The target is ribonuclease E inhibitor RraB from Duganella, possibly just one domain of it.

Target sequence: MFSNMRKNAPWKVDGPLLWGYFFDGQDRKKLEQLAAELNGKGYGTVGINAQQDKLVLHVEKVETHTPASLDDRDQEFYAVAERYGVFYDGMDVGPAVAPAK

Starting minibinder: SRSRAVELPDGVWVDSFERPSGLSEVRVMARLDDPRFPRIVAALERRLGEPVEAPWFRESRERDRIIPLIAIVQYIDPDRVDAAIEAVRRAL

Predicted structure:
């Protein structure tokens, strides 16, 4: 992630950014329970999207990461996904969204 | 709010979802090194009359590997999402 962002991003990489996180599951109630736990930790819910054969929970948070802290977050989310019987499908990142958007 | 995911040919897909403002965030995603991005950007800007936002970066999990992706992002009226998807499809 960070080598890619440093090479290609037209925005600052080392500060607060809008990070999105994605979880795949078959049971909407499990994803809603996961979303509620994450909301209590400061994550906002973007939505639960239907795809061909799965549901995808999208949560987001404005936060600062380093390569080490992003790896720690990946391990945290693999563990929380296992608790809910869902799959952690990765993350995205971009500039913090203006309040009007 | 409605969210959509549309798979397009040759490893391109479009996600859309509503933001708190009531606008739709539209993300056109492809592999990081896809040479079609300039054409897709031009098609979106021409069809929608708005510049695209600064790109976003994604890492998707695929079984035993991480796939690096790039996203073209726009914030548009929900009524224009179908037009955005069609503009991308035609550019491919």
């Amino acid at each position: 992630m960070f080598s890619n962002m440093r090479k290609n991003a037209p925005w600052k990489v080392d500060g607060p950014l809008l990070w999105g996180y994605f979880f795949d599951g078959q049971d909407r109630k499990k994803l809603e329970q996961l979303a509620a736990e994450l909301n209590g930790k400061g994550y906002g819910t973007v939505g639960i999207n239907a795809q061909q054969d799965k549901l995808v929970l999208h949560v987001e948070k404005v936060e600062t990461h380093t390569p080490a802290s992003l790896d720690d977050r990946d391990q945290e989310f693999y563990a929380v996904a296992e608790r809910y019987g869902v799959f952690y499908d990765g993350m995205d990142v971009g500039p913090a969204v203006a309040p009007a958007k | 709010s409605r969210s959509r995911a549309v798979e397009l040919p040759d490893g391109v897909w479009v996600d859309s979802f509503e933001r708190p403002s009531g606008l739709s965030e539209v993300r056109v995603m492809a592999r990081l090194d896809d040479p079609r991005f300039p054409r897709i950007v031009a098609a979106l800007e021409r069809r929608l009359g708005e510049p695209v936002e600064a790109p976003w970066f994604r890492e998707s999990r695929e079984r035993d590997r991480i796939i690096p992706l790039i996203a073209i992002v726009q914030y548009i009226d929900p009524d224009r999402v179908d037009a955005a998807i069609e503009a991308v499809r035609r550019a491919l």

All structures and effects on binding here are a model's predictions, plausible estimates rather than measurements.

The first trial gives the binder isoleucine in place of Phe17, glutamine in place of Arg19 and phenylalanine in place of Leu32. It ranks far worse than the parent sequence, the best design so far. Ile17 still touches the target's Val46 but trades His58 for Asn49, and neutral Gln19 gives up a salt bridge to target Glu60. Phe32 adds contact with target Asn8, apparently too little to compensate.

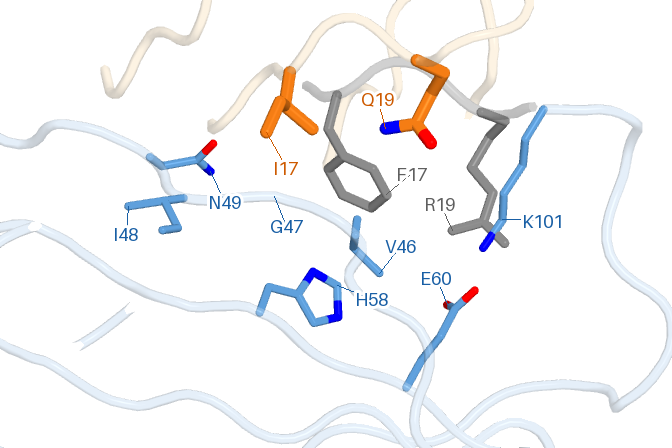
Isoleucine in place of Phe17 and glutamine in place of Arg19 near target Val46, Asn49, His58 and Glu60, with old side chains gray, new ones orange and target residues blue. Each close-up shows one of several predicted models, with close polar atoms joined by dashes; some don't hold up in repeat predictions, and the text doesn't count them.

Next come histidine in place of Leu32, glycine in place of Pro55 and histidine in place of Arg58. Computed binding goes down. His58 still lies against the target's Phe22 and Asp92 but lacks arginine's salt bridge to Asp89. Gly55 only grazes target Pro10 and Trp11, which proline engaged, and His32 loosens from target Asn4.

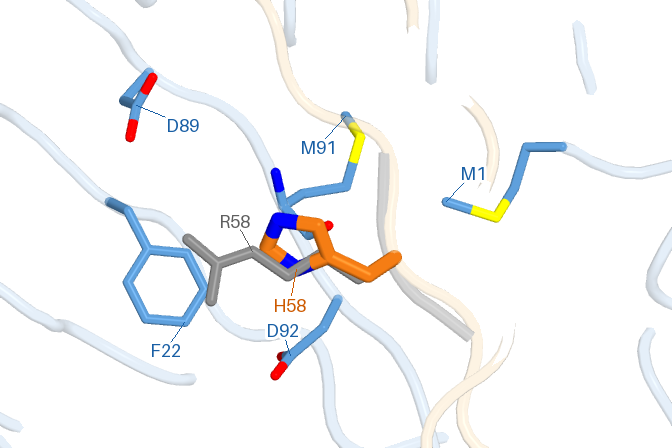
Histidine in place of Arg58, with target Phe22, Asp89, Met91 and Asp92.

Arginine in place of Glu7, with glutamate in place of Arg80, is predicted to be deleterious. Neither position holds a steady contact with the target before or after, so contacts do not explain the drop.

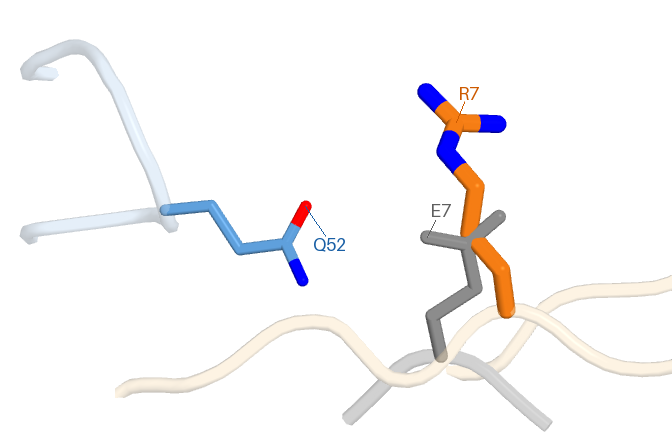
Arginine in place of Glu7, with target Gln52.

With proline in place of Ala54 and phenylalanine in place of Arg61, predicted binding is improved. Arg61 made a salt bridge to the target's Asp74 and a hydrogen bond to Tyr78. Phe61 instead rests against both and against target Tyr88 through Met91, keeping a backbone hydrogen bond to Asp89. This partly aromatic patch plausibly suits a flat, nonpolar ring. Pro54 also settles onto target Trp11, which alanine only brushed, so either swap may help. Both enter the parent sequence.

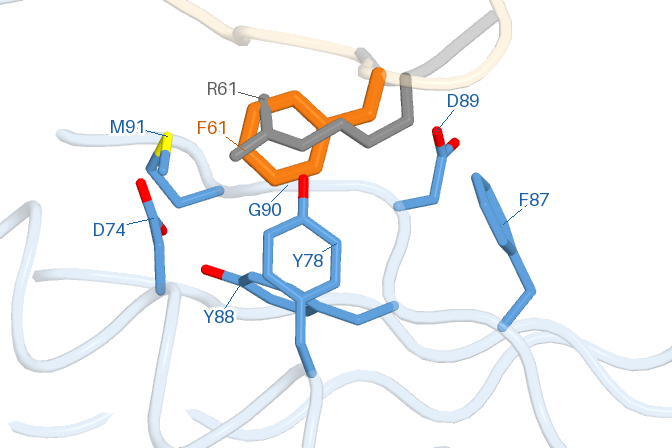
Phenylalanine in place of Arg61, with target Asp74, Tyr78 and Phe87 through Met91.

The next trial has arginine in place of Glu25, glutamine in place of Glu53 and lysine in place of Glu62. It ranks far worse. Arg25 gains a salt bridge to the target's Glu60, while Gln53 hardly engages. Lys62 pairs with target Asp24, which should repel the old glutamate, but now faces a like charge in Lys54, glutamate's former partner. These exchanges do not readily explain so large a loss.

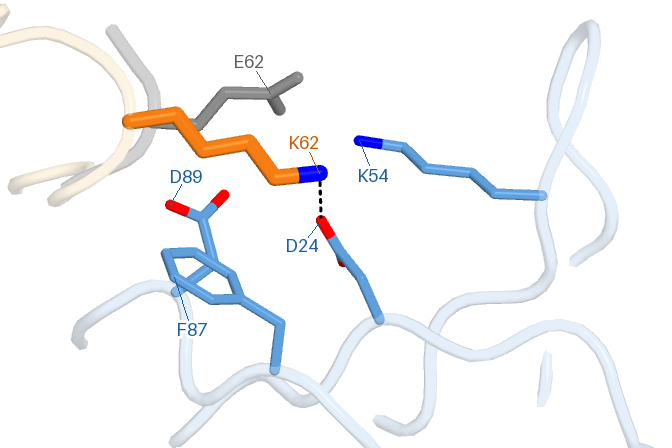
Lysine in place of Glu62, with target Asp24, Lys54, Phe87 and Asp89.

Pairing arginine in place of Glu7 with isoleucine in place of Gln74 reduces predicted binding. Arg7 only skims the target's Gln52, and Ile74 has no lasting partner. Small contacts come and go elsewhere, leaving the cause unclear.

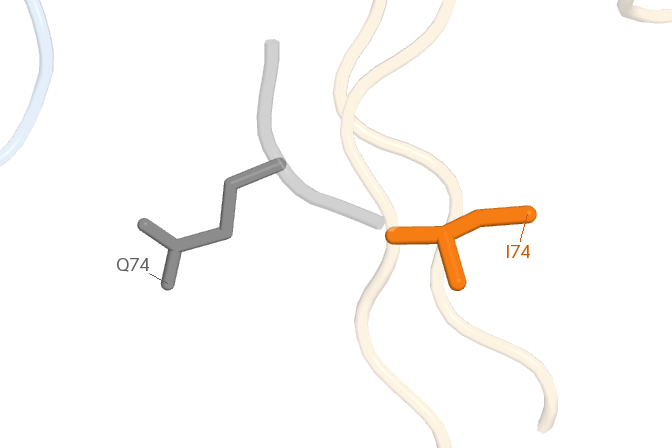
Isoleucine in place of Gln74, with no target residue near enough to draw.

Tyrosine in place of Arg27, serine in place of Leu32 and glutamine in place of Phe57 send computed binding sharply down. The model cannot place this binder reliably, so only the old contacts offer clues. Arg27 paired with the target's Asp92, and Leu32 touched Asn8. Phe57 nestled among target Met1, Asn8, Ala9 and Trp11, where polar glutamine is probably a poor substitute.

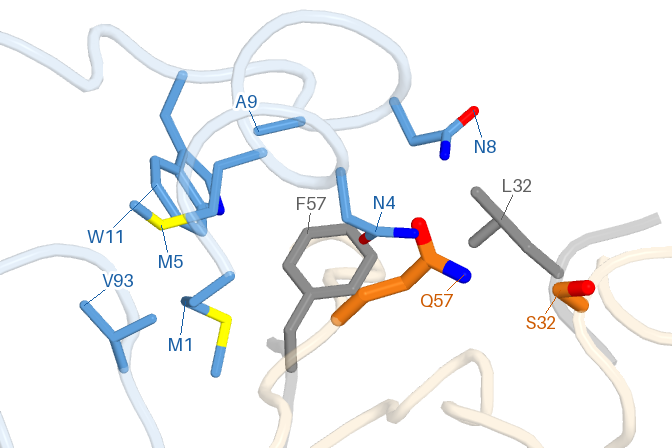
Glutamine in place of Phe57 and serine in place of Leu32, overlaid on the earlier pose, with target Met1, Asn4, Asn8, Ala9 and Trp11.

Tyrosine in place of Arg19, with lysine in place of Arg27, is predicted to be about neutral. Lys27 keeps the positive charge and the salt bridge to the target's Asp92. Tyr19 loses the bridge to target Glu60 but leans on Val46 and Lys101, suggesting that packing can stand in for that ion pair. The parent sequence stays as it is.

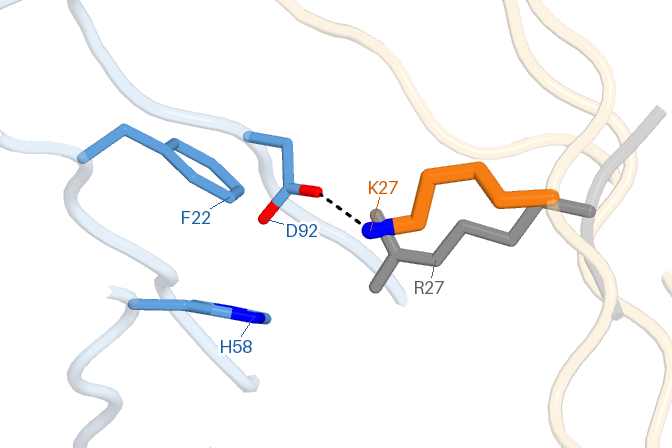
Lysine in place of Arg27, with target Phe22, His58 and Asp92.

A trial with glutamate in place of Ser1, methionine in place of Phe57 and arginine in place of Glu59 ranks far worse. Glu1 drops serine's hydrogen bond to the target's Asn49. Met57 reaches target Met5 and Trp11 but leaves Met1, Asn8 and Ala9, and Arg59 stops packing against Met91. Backbone hydrogen bonds to target Val93 and Met91 survive, which suggests that strand pairing needs well-fitting side chains too.

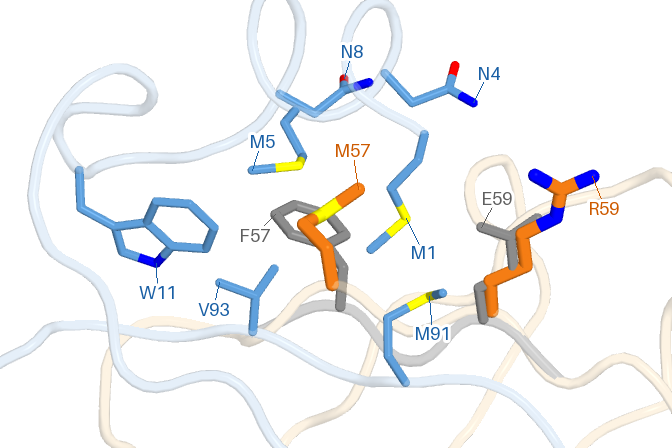
Methionine in place of Phe57 and arginine in place of Glu59, with target Met1, Met5, Asn8, Trp11, Met91 and Val93.

Predicted binding is greatly reduced by phenylalanine in place of Glu59 together with isoleucine in place of Phe61. Phe59 adds contacts with the target's Met1 and Met5, but the smaller, branched Ile61 no longer reaches Asp74 or Met91. The binder's Ser60 also loses its hydrogen bond to target Asp89. Hydrophobicity alone seems insufficient here without the right shape.

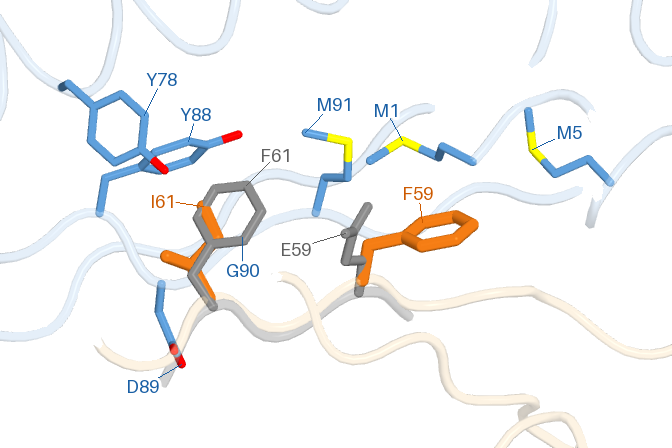
Isoleucine in place of Phe61 and phenylalanine in place of Glu59, with target Met1, Met5, Tyr78 and Tyr88 through Met91.

Methionine in place of Ala30 and lysine in place of Glu62 are predicted to be beneficial, and both join the parent sequence. Neither new side chain steadily touches the target. Removing Glu62 sacrifices a salt bridge to target Lys54 but may relieve repulsion from Asp24 and Asp89. Lys62 also appeared in a much lower-ranked variant, however, so its value is uncertain, and Met30 could be acting within the binder's fold.

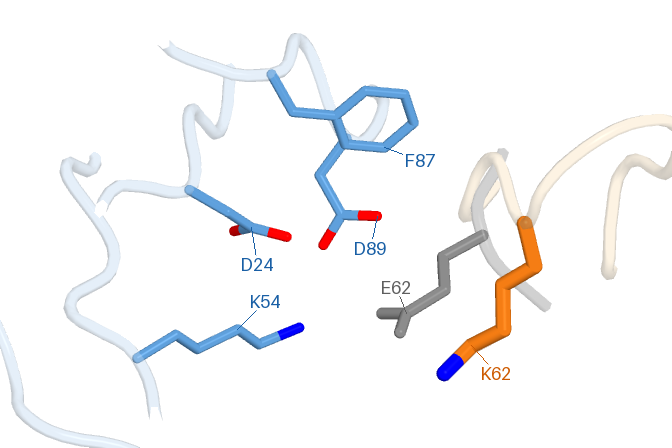
Lysine in place of Glu62, with target Asp24, Lys54, Phe87 and Asp89.

With serine in place of Phe17, asparagine in place of Arg31 and arginine in place of Glu50, computed binding falls steeply. Only position 17 was in steady contact: its ring covered the target's Val46 and His58, whereas little serine scarcely reaches Val46. That lost packing is the likeliest cause, consistent with the earlier trial containing Ile17.

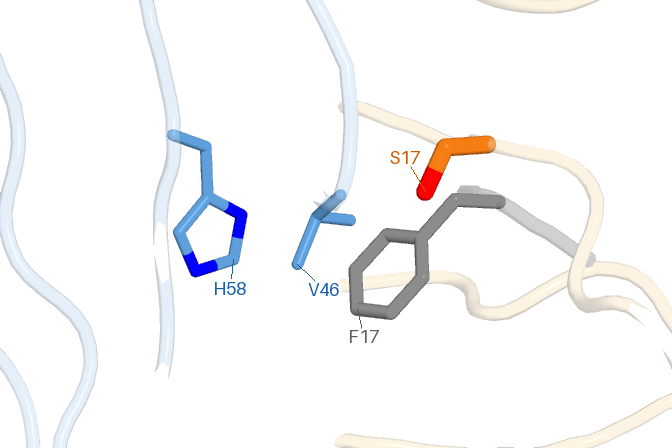
Serine in place of Phe17, with target Val46 and His58.

Leucine in place of Arg4, glutamine in place of Glu53 and glutamate in place of Arg80 rank far worse. In this parent sequence, Glu53 forms a salt bridge with Lys101 at the target's C-terminus. Uncharged Gln53 lies against target Pro99 instead. Position 4 loses only a glancing touch, and position 80 has no steady contact either way.

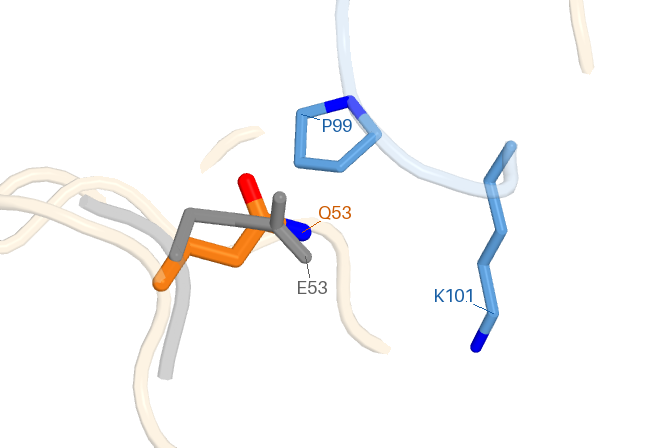
Glutamine in place of Glu53, with target Pro99 and Lys101.

Combining arginine in place of Glu7 with glutamine in place of Glu53 is predicted to be deleterious. Position 7 just brushes the target's Gln52 either way, while the bridge to target Lys101 disappears again and the binder's Tyr75 leaves that lysine too. Every variant with Gln53 ranks lower, though one had no such bridge to lose, so this is at most a partial explanation.

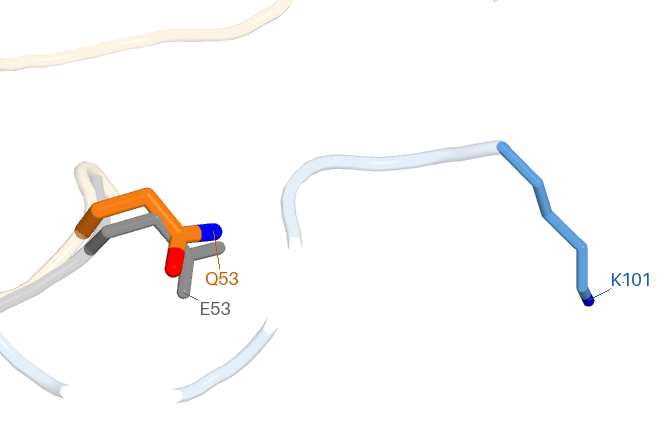
Glutamine in place of Glu53, with target Lys101.

Lysine in place of Phe57, alongside aspartate in place of Arg58, ranks far worse, and the model finds no dependable arrangement for the complex. A charge replaces the ring that sat against the target's Ala9 and Trp11. Aspartate replaces an arginine that lay on target Phe22 and Asp92, and would probably be repelled by the latter.

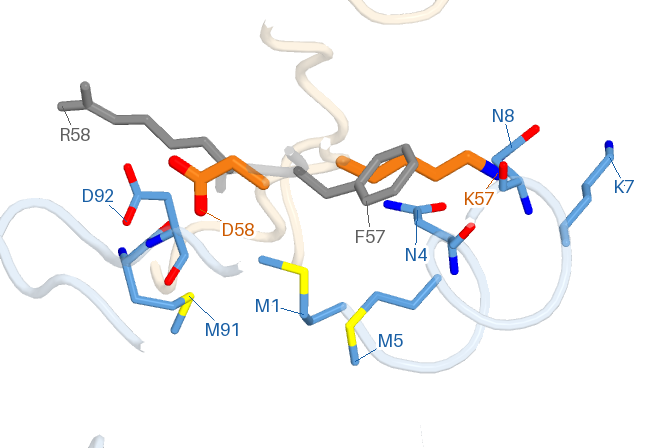
Lysine in place of Phe57 and aspartate in place of Arg58, overlaid on the earlier pose, with target Met5, Asn8, Met91 and Asp92.

Computed binding goes down with leucine in place of Arg4 and arginine in place of Glu25. Arg25 again pairs with the target's Glu60, and position 4 remains marginal. The binder's Phe17 slips off target His58, but other contacts form, so the decline has no evident source. A new salt bridge does not guarantee a better rank.

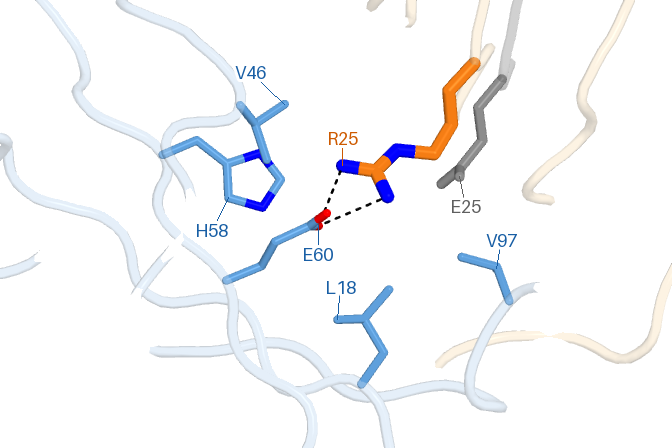
Arginine in place of Glu25, with target Leu18, Val46, His58, Glu60 and Val97.

The next trial puts asparagine in place of Leu32, serine in place of Trp56 and methionine in place of Phe57. Predicted binding is greatly reduced, and the binder docks differently. Trp56 spread across the target's Leu18 and Asp92 through Pro95, a surface serine is too small to cover. Met57 retains only target Trp11, and Asn32 leaves Asn4. The neighboring aromatic rings probably help fix the binder's position.

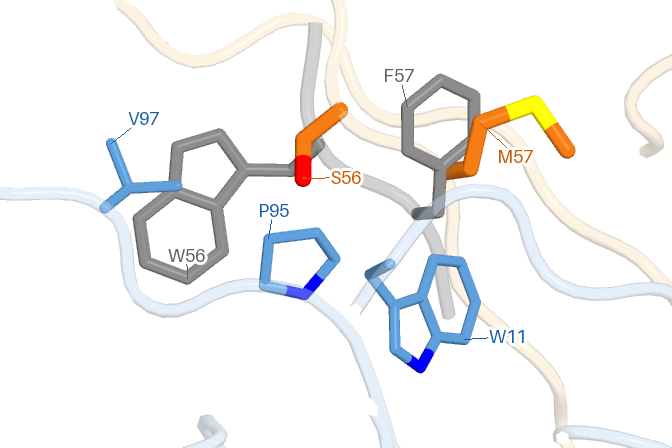
Methionine in place of Phe57 and serine in place of Trp56, with the old binder overlaid on the new pose and target Trp11, Pro95 and Val97.

Arginine in place of Glu7, arginine in place of Glu25 and aspartate in place of Pro38 rank far better, and all three pass into the parent sequence. Arg7 now rests on the target's Gln52, Arg25 bridges to Glu60, and the binder's Ser3 and Arg19 gain hydrogen bonds to the target backbone. Asp38, in a helix, makes no steady target contact but might influence the fold. Both arginines featured in lower-ranked variants, so the gain may depend on Asp38 or on the combination.

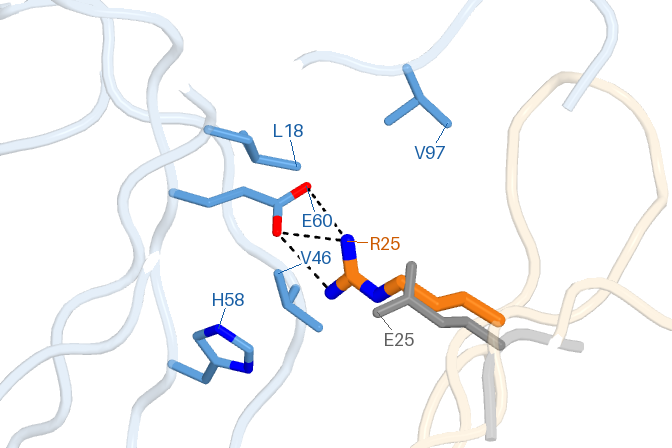
Arginine in place of Glu25, with target Leu18, Val46, His58, Glu60 and Val97.

With phenylalanine in place of Arg7, tyrosine in place of Phe61 and leucine in place of Pro68, computed binding drops markedly. Tyr61 keeps phenylalanine's contacts and adds a hydrogen bond to the target's Asp74, so its contacts reveal no fault. Phe7 shifts from target Gln52 to Gln51, and the binder's Ser3 loses its bond to target Val46. Leu68, without steady contact, might disturb the binder's own strand.

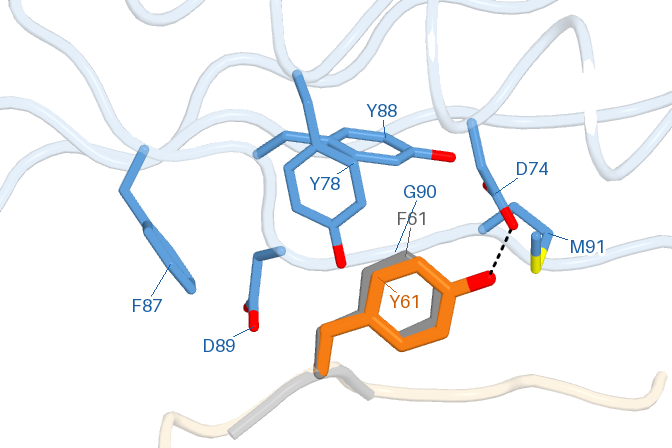
Tyrosine in place of Phe61, with target Asp74, Tyr78 and Phe87 through Met91.

The best design overall carries Arg7, Arg25, Met30, Asp38, Pro54, Phe61 and Lys62. It ranks far better than the start, with a confidently predicted interface.

Final sequence: SRSRAVRLPDGVWVDSFERPSGLSRVRVMMRLDDPRFDRIVAALERRLGEPVEPPWFRESFKRDRIIPLIAIVQYIDPDRVDAAIEAVRRAL

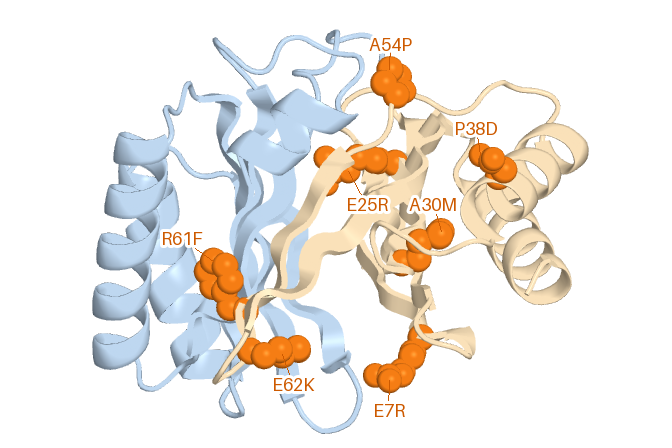
The whole final complex, with the target pale blue, the binder pale orange and side chains that differ from the start as orange spheres.

The predictions favor a binder strand that pairs its backbone with the target's Asp89, Met91 and Val93 and presents large aromatic side chains. These are Trp56 over target Leu18 and Pro95, Phe57 against Ala9 and Trp11, and Phe61 beside Tyr78 and Tyr88. Nearby, the binder's Pro54 and Pro55 fit against target Trp11 and Pro10, while Phe17 covers Val46.

Around that core, the predictions favor complementary charges: arginine or lysine at binder position 27 and arginine at 58 by the target's Asp92, and glutamate at 53 by Lys101. Arg25 opposite target Glu60 belongs to the best design but is favored only in that combination. Avoid shrinking the aromatic anchors, making position 57 polar or putting an acid at 58. Since every trial combines swaps, these preferences remain inferences, and an extra salt bridge or hydrogen bond is not enough to expect tighter binding.